# Reading a Nanobody Interface One Replacement at a Time

The target is the histidine biosynthesis bifunctional protein HisIE.

Target sequence: MSSPRKLTSQDLIKWDADGLVVGVIQDSKTQQVLMVGYFSKDSLKITQDTGFVTFWSRSRKEIWVKGETSGNNFKVVDIHFDCDGDALLILVTPIGPACHTGAVTCFDGQIN

Starting nanobody, with residues counted sequentially from the first: EVQLVESGGGLVQPGGSLRLSCAASGRTSSISYTGWFRQAPGQEREFVALISKSGGSADYSDSAKGRFTISRDNAKNTVYLQMNSLKPEDTGVYFCAAIAPGGNLSYYWGQGTQVTVSS

Folding the sequences together gives this model.
Amino acid sequence: MSSPRKLTSQDLIKWDADGLVVGVIQDSKTQQVLMVGYFSKDSLKITQDTGFVTFWSRSRKEIWVKGETSGNNFKVVDIHFDCDGDALLILVTPIGPACHTGAVTCFDGQIN
Amino acid sequence: EVQLVESGGGLVQPGGSLRLSCAASGRTSSISYTGWFRQAPGQEREFVALISKSGGSADYSDSAKGRFTISRDNAKNTVYLQMNSLKPEDTGVYFCAAIAPGGNLSYYWGQGTQVTVSS
């Protein structure tokens, strides 16, 4: 199994038709997947520059620093992209619960 | 379309304090975040602090946390950086940055204000 590639340039990303790329947020210590969100070019640049995960909200059509109201930020450890360049893996140290429900992860539900 | 003017830099002894101001003009209603970056000679510009439009939350670099406080005065369209317990390592040009819709992948930047921490 090959190691995830580190993001070295936004030119390596295959932005979708809306100018977005999907990102998987993973706890760098526990390896738990915390949530999935979308990034525009601007929101990814802010994420890289500040070290805090900043999403593009498709529903609100605006950038959004994760935890800007609650303080439950995702502090970036590293950013990787997949082999096709159309998805990101973002390793973080979560500050507080990841989900607005208070859960550690937004993926605490189970279908089976 | 957004103009930013920094002020408040200067020469200060180690352990001292400074308060930087960033006054915004133009289409200020479109600003989503305002923050501070700094650049020492020969180094890349580095993140210091960021505050949301509402002023409800702030984020800090590790080097700033506990010593610096970012705040805003919405009536004056001004963001402040209170810098306490200053160290020689804090020396550099401090730039105000605003993140607003504008079509470019970059920030709106001020001209910078020099902060020098030296005995």

Every structure and every binding effect below is computed, by scoring interfaces that a model generated; none is measured.

## S106G

What happens when Ser106, in the nanobody's CDR3 loop, becomes glycine, trading a small polar side chain for none at all? The starting nanobody serves as the template, the design from which a variant is made.

Result: S106G is computed to be favorable, and the variant becomes the new template. The starting design is not placed dependably by the model, so the old contacts of Ser106 cannot be read. In the variant, the backbone of Gly106 hydrogen-bonds to the target's Asp42. A likely reason is size: with no side chain, this part of the loop can come close to the target.

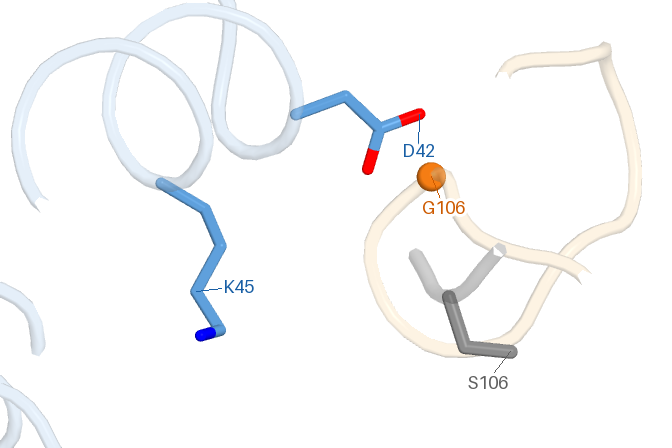
Close-up of S106G, with the old side chain in gray, the new one in orange and the target's Asp42 and Lys45 in blue. Only one of the repeated predictions is pictured each time, with dashes for its possible hydrogen bonds; only those that persist from model to model count as bonds in the text.

## G102N

Gly102 lies a few residues earlier in CDR3. What does asparagine do here, adding a polar side chain where there was none?

Result: G102N is much less likely to bind, by the model, and the template stays as it is. Gly102 has no steady contact with the target, and the variant's own pose is too uncertain to show what Asn102 does. The contacts therefore do not explain the large drop.

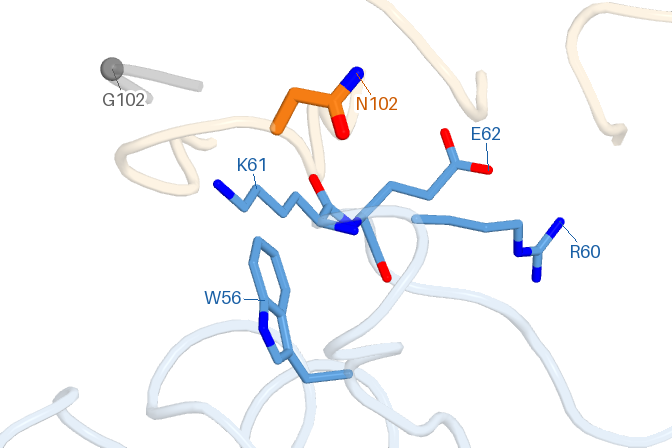
Close-up of G102N, the variant laid onto the earlier design's pose, with the target's Trp56, Arg60, Lys61 and Glu62.

## S32Q

Now to CDR1, where Ser32 is small and polar. How does the longer glutamine, also polar and uncharged, compare?

Result: the variant underperforms the template in silico, so serine is kept. Ser32 makes only slight contact with the target's Ile63, and no reliable contacts can be read for Gln32. Perhaps a longer polar side chain is a poor neighbor for greasy isoleucine, though this is only an inference.

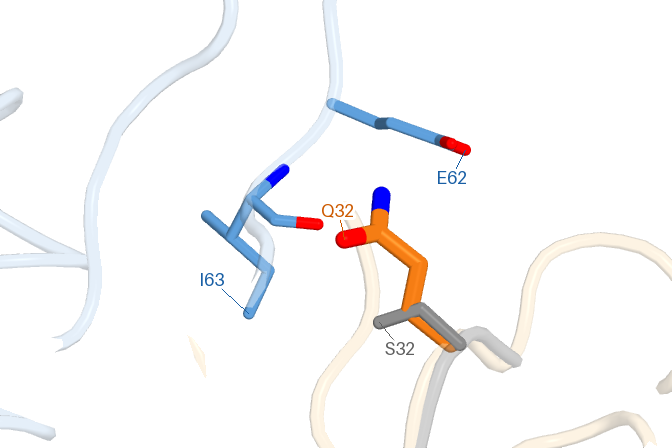
Close-up of S32Q, the variant laid onto the earlier design's pose, with the target's Glu62 and Ile63.

## Y33M and L105A

Two replacements come together here. In CDR1, Tyr33 becomes methionine, which is flexible and has no hydroxyl; in CDR3, Leu105 is cut down to alanine. What is the joint effect?

Result: the predicted effect is close to neutral, and the template is not replaced. Tyr33 packs against the target's Val65 and Glu68, and its side chain hydrogen-bonds to Glu68 and to the backbone of Val65. Met33 packs on Phe52 and Val65 instead. Leu105 packs on Lys45, while Ala105 makes only light contact with Asp42 and Ile46.

The whole pose also shifts. The binder's Ser32 gains packing on Val65 and Glu68, and Leu50 on Thr50, but Ser57 loses its contacts with Glu68 and Asp62 its salt bridge with Lys75. Gains and losses may roughly cancel, and neither replacement can be judged alone.

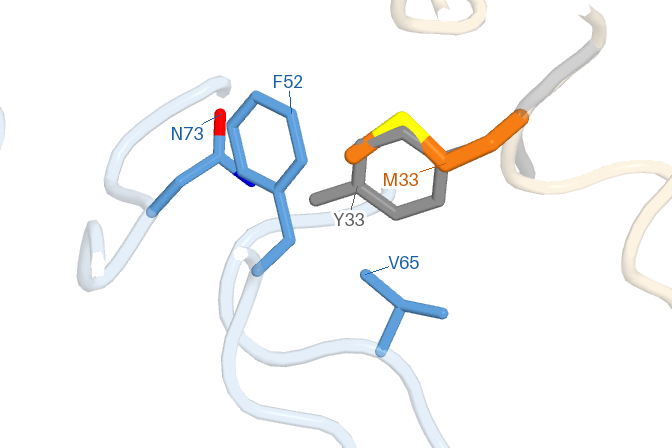
Close-up of Y33M, the old binder laid onto the new pose, with the target's Phe52, Val65 and Asn73.

## Y33E and S57L

What if Tyr33 becomes glutamate, bringing a negative charge, while Ser57 in CDR2 becomes the greasy leucine?

Result: this pair is predicted to impair binding severely, and the template stands. In the template, Tyr33 packs and hydrogen-bonds at Val65 and Glu68, and Ser57 packs on Glu68 and hydrogen-bonds to its backbone. The variant has no dependable pose. Placing Glu33 near the target's Glu68 would set like charges together, which may contribute, but the two replacements are not separated.

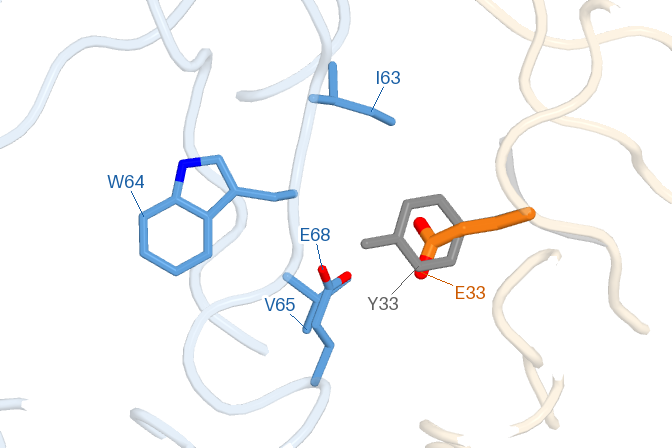
Close-up of Y33E, the variant laid onto the earlier design's pose, with the target's Ile63, Trp64, Val65 and Glu68.

## Y33F and L105E

Phenylalanine keeps tyrosine's ring and drops its hydroxyl. What follows when Y33F is joined by L105E, which puts an acid in place of a greasy side chain in CDR3?

Result: the pair is computed to be unfavorable, and neither replacement is carried forward. Phe33 cannot make the side-chain hydrogen bonds that Tyr33 makes to Glu68 and to the backbone of Val65, which may be part of the cost. Leu105 packs on Lys45 in the template; whether Glu105 meets that lysine is unknown, because the variant's pose is unreliable.

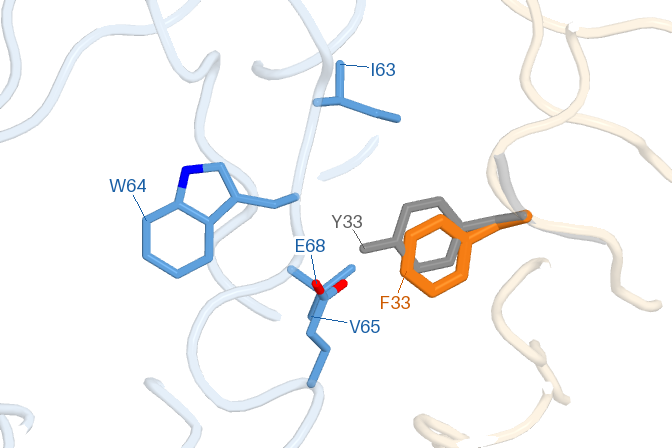
Close-up of Y33F, the variant laid onto the earlier design's pose, with the target's Ile63, Trp64, Val65 and Glu68.

## D59S

Asp59 sits in CDR2 and carries a negative charge. What does the smaller, neutral serine do in its place?

Result: D59S outperforms the template in silico and becomes the new template. Both the old aspartate and the new serine pack on the target's Phe52, so the listed contact is unchanged. The gain may come from no longer holding a charge against an aromatic ring.

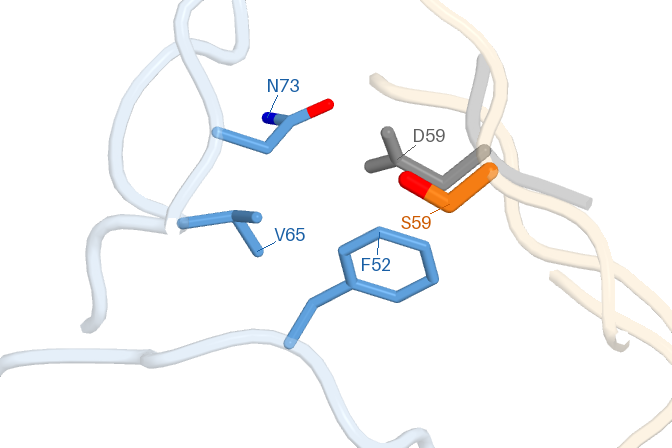
Close-up of D59S, with the target's Phe52, Val65 and Asn73.

## S59D and Y107L

What if position 59 goes back to aspartate while Tyr107, in CDR3, becomes leucine, greasy but without a ring or hydroxyl?

Result: the variant is far less likely to bind, by the model, so Ser59 and Tyr107 remain. In the template, Tyr107 packs on the target's Ile46 and Asp49 and hydrogen-bonds to Asp49. Leucine's side chain cannot make that hydrogen bond, a plausible part of the loss. The return of Asp59 may matter too, and the uncertain pose does not divide the blame.

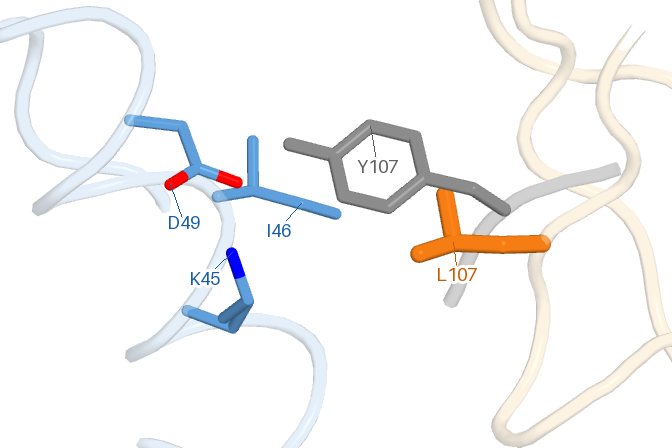
Close-up of Y107L, the variant laid onto the earlier design's pose, with the target's Lys45, Ile46 and Asp49.

## G106H and Y107F

These neighbors in CDR3 change together: Gly106 gains a bulky histidine ring, and Tyr107 loses only its hydroxyl. How does the variant fare?

Result: the predicted effect is strongly negative, and the template is unchanged. The template has a hydrogen bond from the backbone of Gly106 to Asp42, and another from the side chain of Tyr107 to Asp49. Histidine's bulk could disturb the first, and phenylalanine cannot make the second. With no trustworthy pose for the variant, their shares stay unknown.

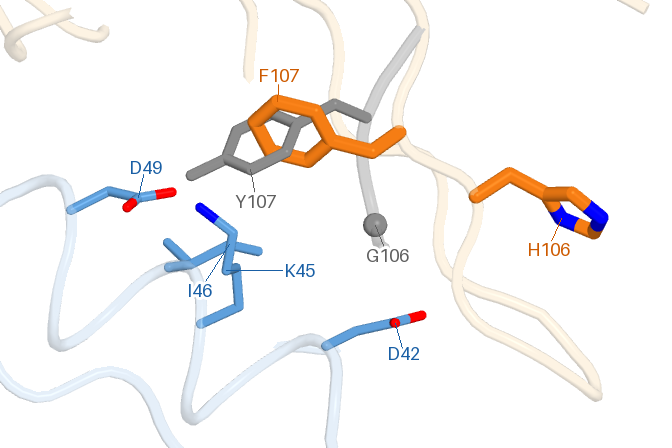
Close-up of Y107F and G106H, the variant laid onto the earlier design's pose, with the target's Asp42, Lys45, Ile46 and Asp49.

## Y33M

Methionine returns at position 33 in CDR1, this time alone and on a template that carries Ser59. What does it do by itself?

Result: Y33M is predicted to impair binding by a wide margin, and Tyr33 stays. Tyrosine packs on Val65 and Glu68 and hydrogen-bonds at both, whereas methionine's side chain cannot supply those hydrogen bonds. That is a reasonable explanation, although the variant's contacts cannot be read. The earlier near-neutral outcome arose beside L105A, on a different template and in a shifted pose.

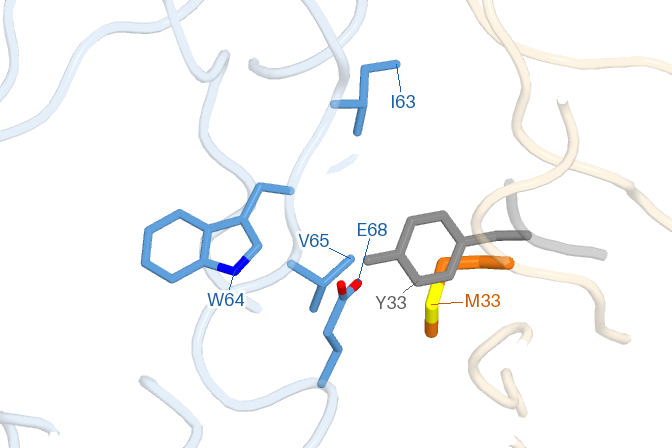
Close-up of Y33M, with the target's Ile63, Trp64, Val65 and Glu68.

## S59N and G102N

Here Ser59 in CDR2 becomes asparagine, longer and still polar, and G102N is tried again in CDR3. What do they do as a pair?

Result: the pair is more likely to bind, by the model, and both replacements enter the template. Asn59 still packs on Phe52, as Ser59 does, and adds a hydrogen bond to the target's Asn73. Asn102, like Gly102, has no steady contact. The new hydrogen bond is the visible gain, but neither replacement is tested alone here, and why Asn102 is tolerated now remains unexplained.

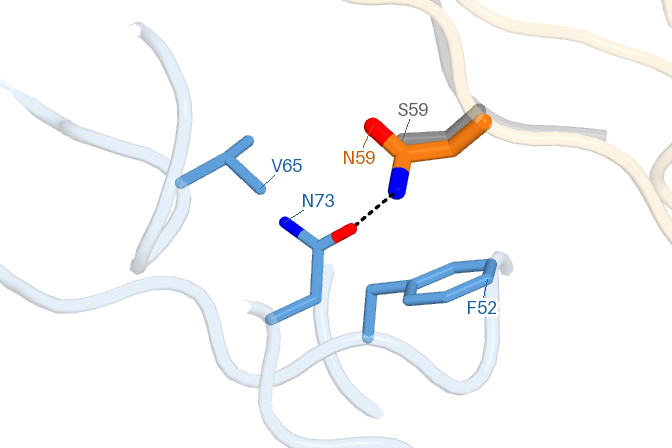
Close-up of S59N, with the target's Phe52, Val65 and Asn73.

## Y33K and S52N

What if Tyr33 becomes the positively charged lysine, while Ser52 in CDR2 becomes the larger asparagine?

Result: the variant underperforms badly in silico, and the template holds. Tyr33 has its packing and hydrogen bonds at Val65 and Glu68, and Ser52 also packs on Glu68. An opposite charge near Glu68 might sound attractive, but lysine lacks tyrosine's aromatic ring, which may matter more. The pose is too uncertain to test this or to isolate S52N.

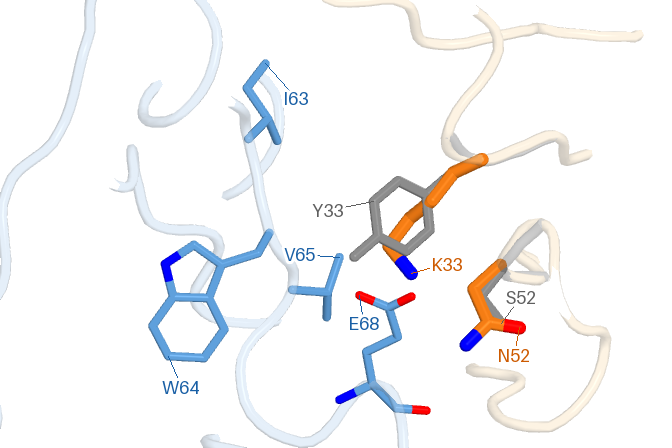
Close-up of Y33K and S52N, the variant laid onto the earlier design's pose, with the target's Ile63, Trp64, Val65 and Glu68.

## Y33N and Y107H

Both tyrosines change in this variant: Tyr33 in CDR1 to the small, polar asparagine, and Tyr107 in CDR3 to histidine. What is the outcome?

Result: the double replacement is computed to be highly unfavorable, and both tyrosines are retained. Tyr33 serves Val65 and Glu68, while Tyr107 serves Ile46 and Asp49, each by packing and hydrogen bonding. The replacements are polar but smaller, so they may fill less of the surface. No dependable contacts show which one costs more.

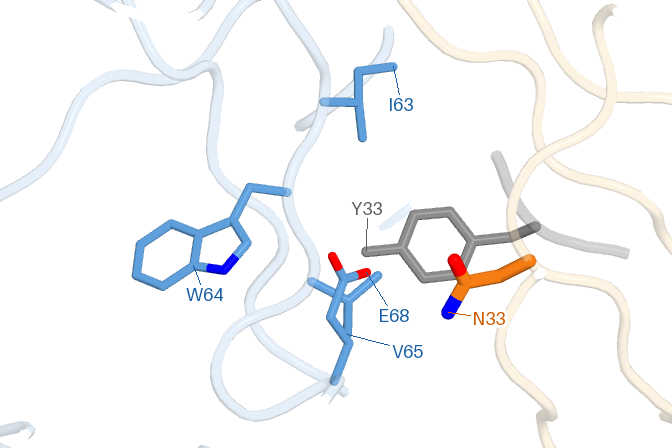
Close-up of Y33N, with the target's Ile63, Trp64, Val65 and Glu68.

## P101R

Pro101 is in CDR3. What does a long, positively charged arginine bring there?

Result: almost no change is predicted, and the template keeps its proline. Pro101 has no steady contact, whereas Arg101 packs on the target's Glu62, an oppositely charged partner, and forms a backbone-to-backbone hydrogen bond with Ile63. Meanwhile the binder's Leu105 loses its packing on Lys45, which may offset the gain.

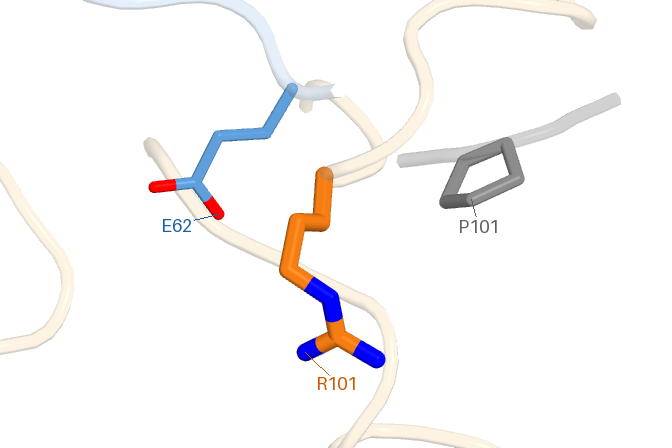
Close-up of P101R, the old binder laid onto the new pose, with the target's Glu62.

## Y33I and I99F

How does the interface respond when Tyr33 in CDR1 becomes the greasy isoleucine and Ile99 in CDR3 becomes the larger, aromatic phenylalanine?

Result: binding is predicted to be much weaker, and the template remains. Ile33 packs on Ile46, Ile63 and Val65, but tyrosine's hydrogen bonds and its contact with Glu68 are gone. Phe99 reaches Asp42, Ile46 and Ile63, where Ile99 packs on Ile46 alone.

Elsewhere, Leu50 gains packing on Thr50 and Ser54 a hydrogen bond to Glu68, while Asn59 loses its hydrogen bond to Asn73 and Gly106 its backbone bond to Asp42. The extra greasy contact apparently does not repay the lost polar contacts, though the two replacements remain entangled.

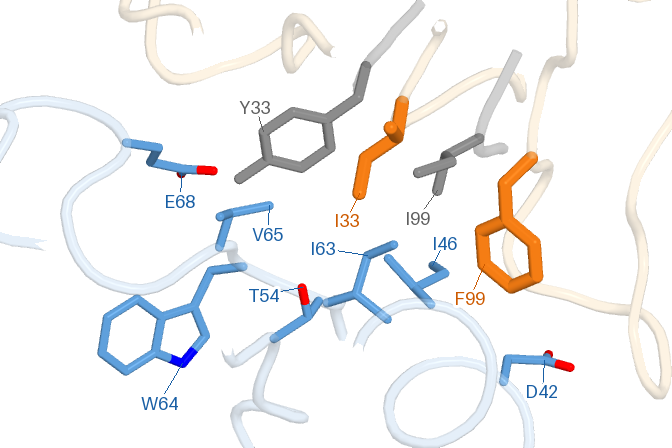
Close-up of Y33I and I99F, with the target's Asp42, Ile46, Thr54, Ile63, Trp64, Val65 and Glu68.

## S57H and N59L

Two CDR2 positions change together: Ser57 becomes the larger, ringed histidine, and Asn59 becomes the greasy leucine. What does the pair do?

Result: the predicted effect is positive, and both replacements join the template. Ser57 packs on Glu68 and hydrogen-bonds to its backbone; His57 keeps the packing and hydrogen-bonds to Asn73 instead. Asn59 gives up its own bond to Asn73, but Leu59 packs on Val65 as well as Phe52. Greasy leucine plausibly suits those two apolar residues, though the credit cannot be divided.

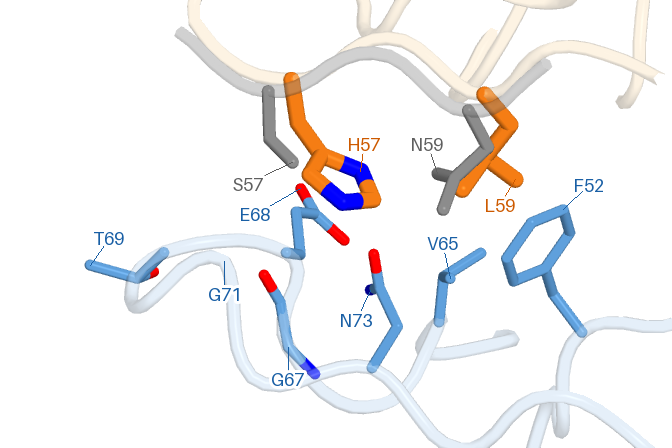
Close-up of S57H and N59L, with the target's Phe52, Val65, Gly67, Glu68, Thr69, Gly71 and Asn73.

## L105W

Finally, what does tryptophan, large and aromatic, do in place of Leu105 in CDR3?

Result: L105W is predicted to improve binding and enters the template. Leu105 packs on Lys45 alone, while Trp105 packs on Gln10, Lys41 and Lys45. Its greater size probably accounts for the wider contact.

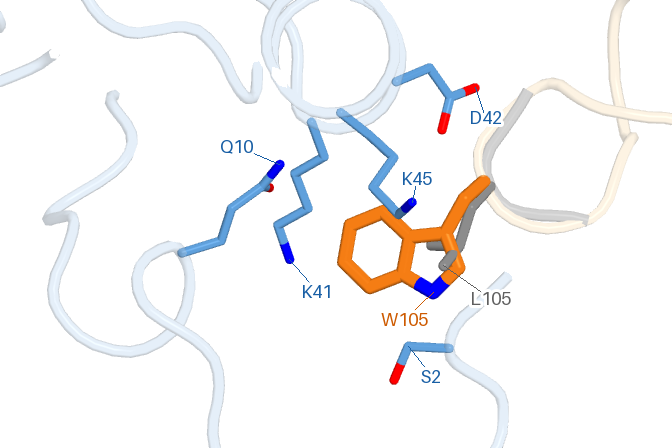
Close-up of L105W, with the target's Ser2, Gln10, Lys41, Asp42 and Lys45.

## The final design

The last variant is the overall best, and its predicted gain over the starting nanobody is large. It carries S57H, D59L, G102N, L105W and S106G, and the model now places its interface with confidence.

Final nanobody: EVQLVESGGGLVQPGGSLRLSCAASGRTSSISYTGWFRQAPGQEREFVALISKSGGHALYSDSAKGRFTISRDNAKNTVYLQMNSLKPEDTGVYFCAAIAPNGNWGYYWGQGTQVTVSS

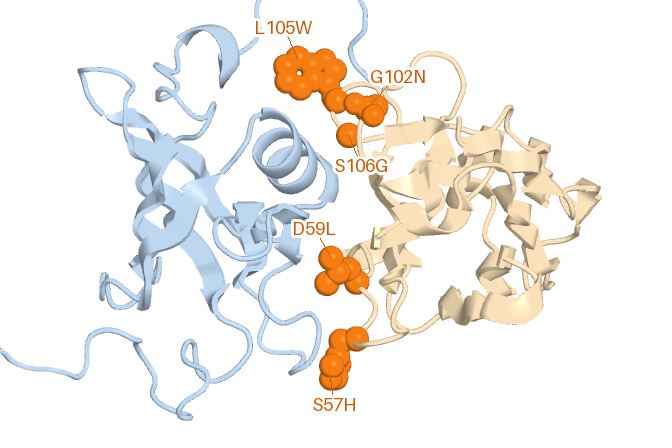
The whole final complex, target in pale blue and binder in pale orange, with the side chains that differ from the start as orange spheres.

## What this target wants from a binder

The predictions favor tyrosine at position 33, where one side chain packs on the target's Ile63, Val65 and Glu68 and hydrogen-bonds at the last two. No substitute tried there improves on it, and methionine alone is far worse. At position 107 they also favor tyrosine, which packs on Ile46 and Asp49 and hydrogen-bonds to Asp49. The evidence is softer there, since its substitutes always came with another replacement.

Position 106 favors glycine, whose backbone reaches Asp42; a bulky side chain looks risky. Position 105 favors a broad aromatic, with tryptophan spreading over Gln10, Lys41 and Lys45.

In CDR2, position 59 favors a neutral side chain over aspartate. Leucine fits beside Phe52 and Val65, though it was tested only alongside S57H. His57 reaches Glu68, Thr69, Ser70 and Gly71 in the final model, with the same caveat. Ser52 at Glu68, Ile99 at Ile46, and Asp62 in its salt bridge with Lys75 complete the picture and are reasonable to keep.

The predictions advise against an acid at 59, a longer side chain at 32, and trading Tyr33's hydrogen bonds for greasy contact alone. Position 102 stays open: asparagine is harmful in one template and accepted in another, without a contact to explain either.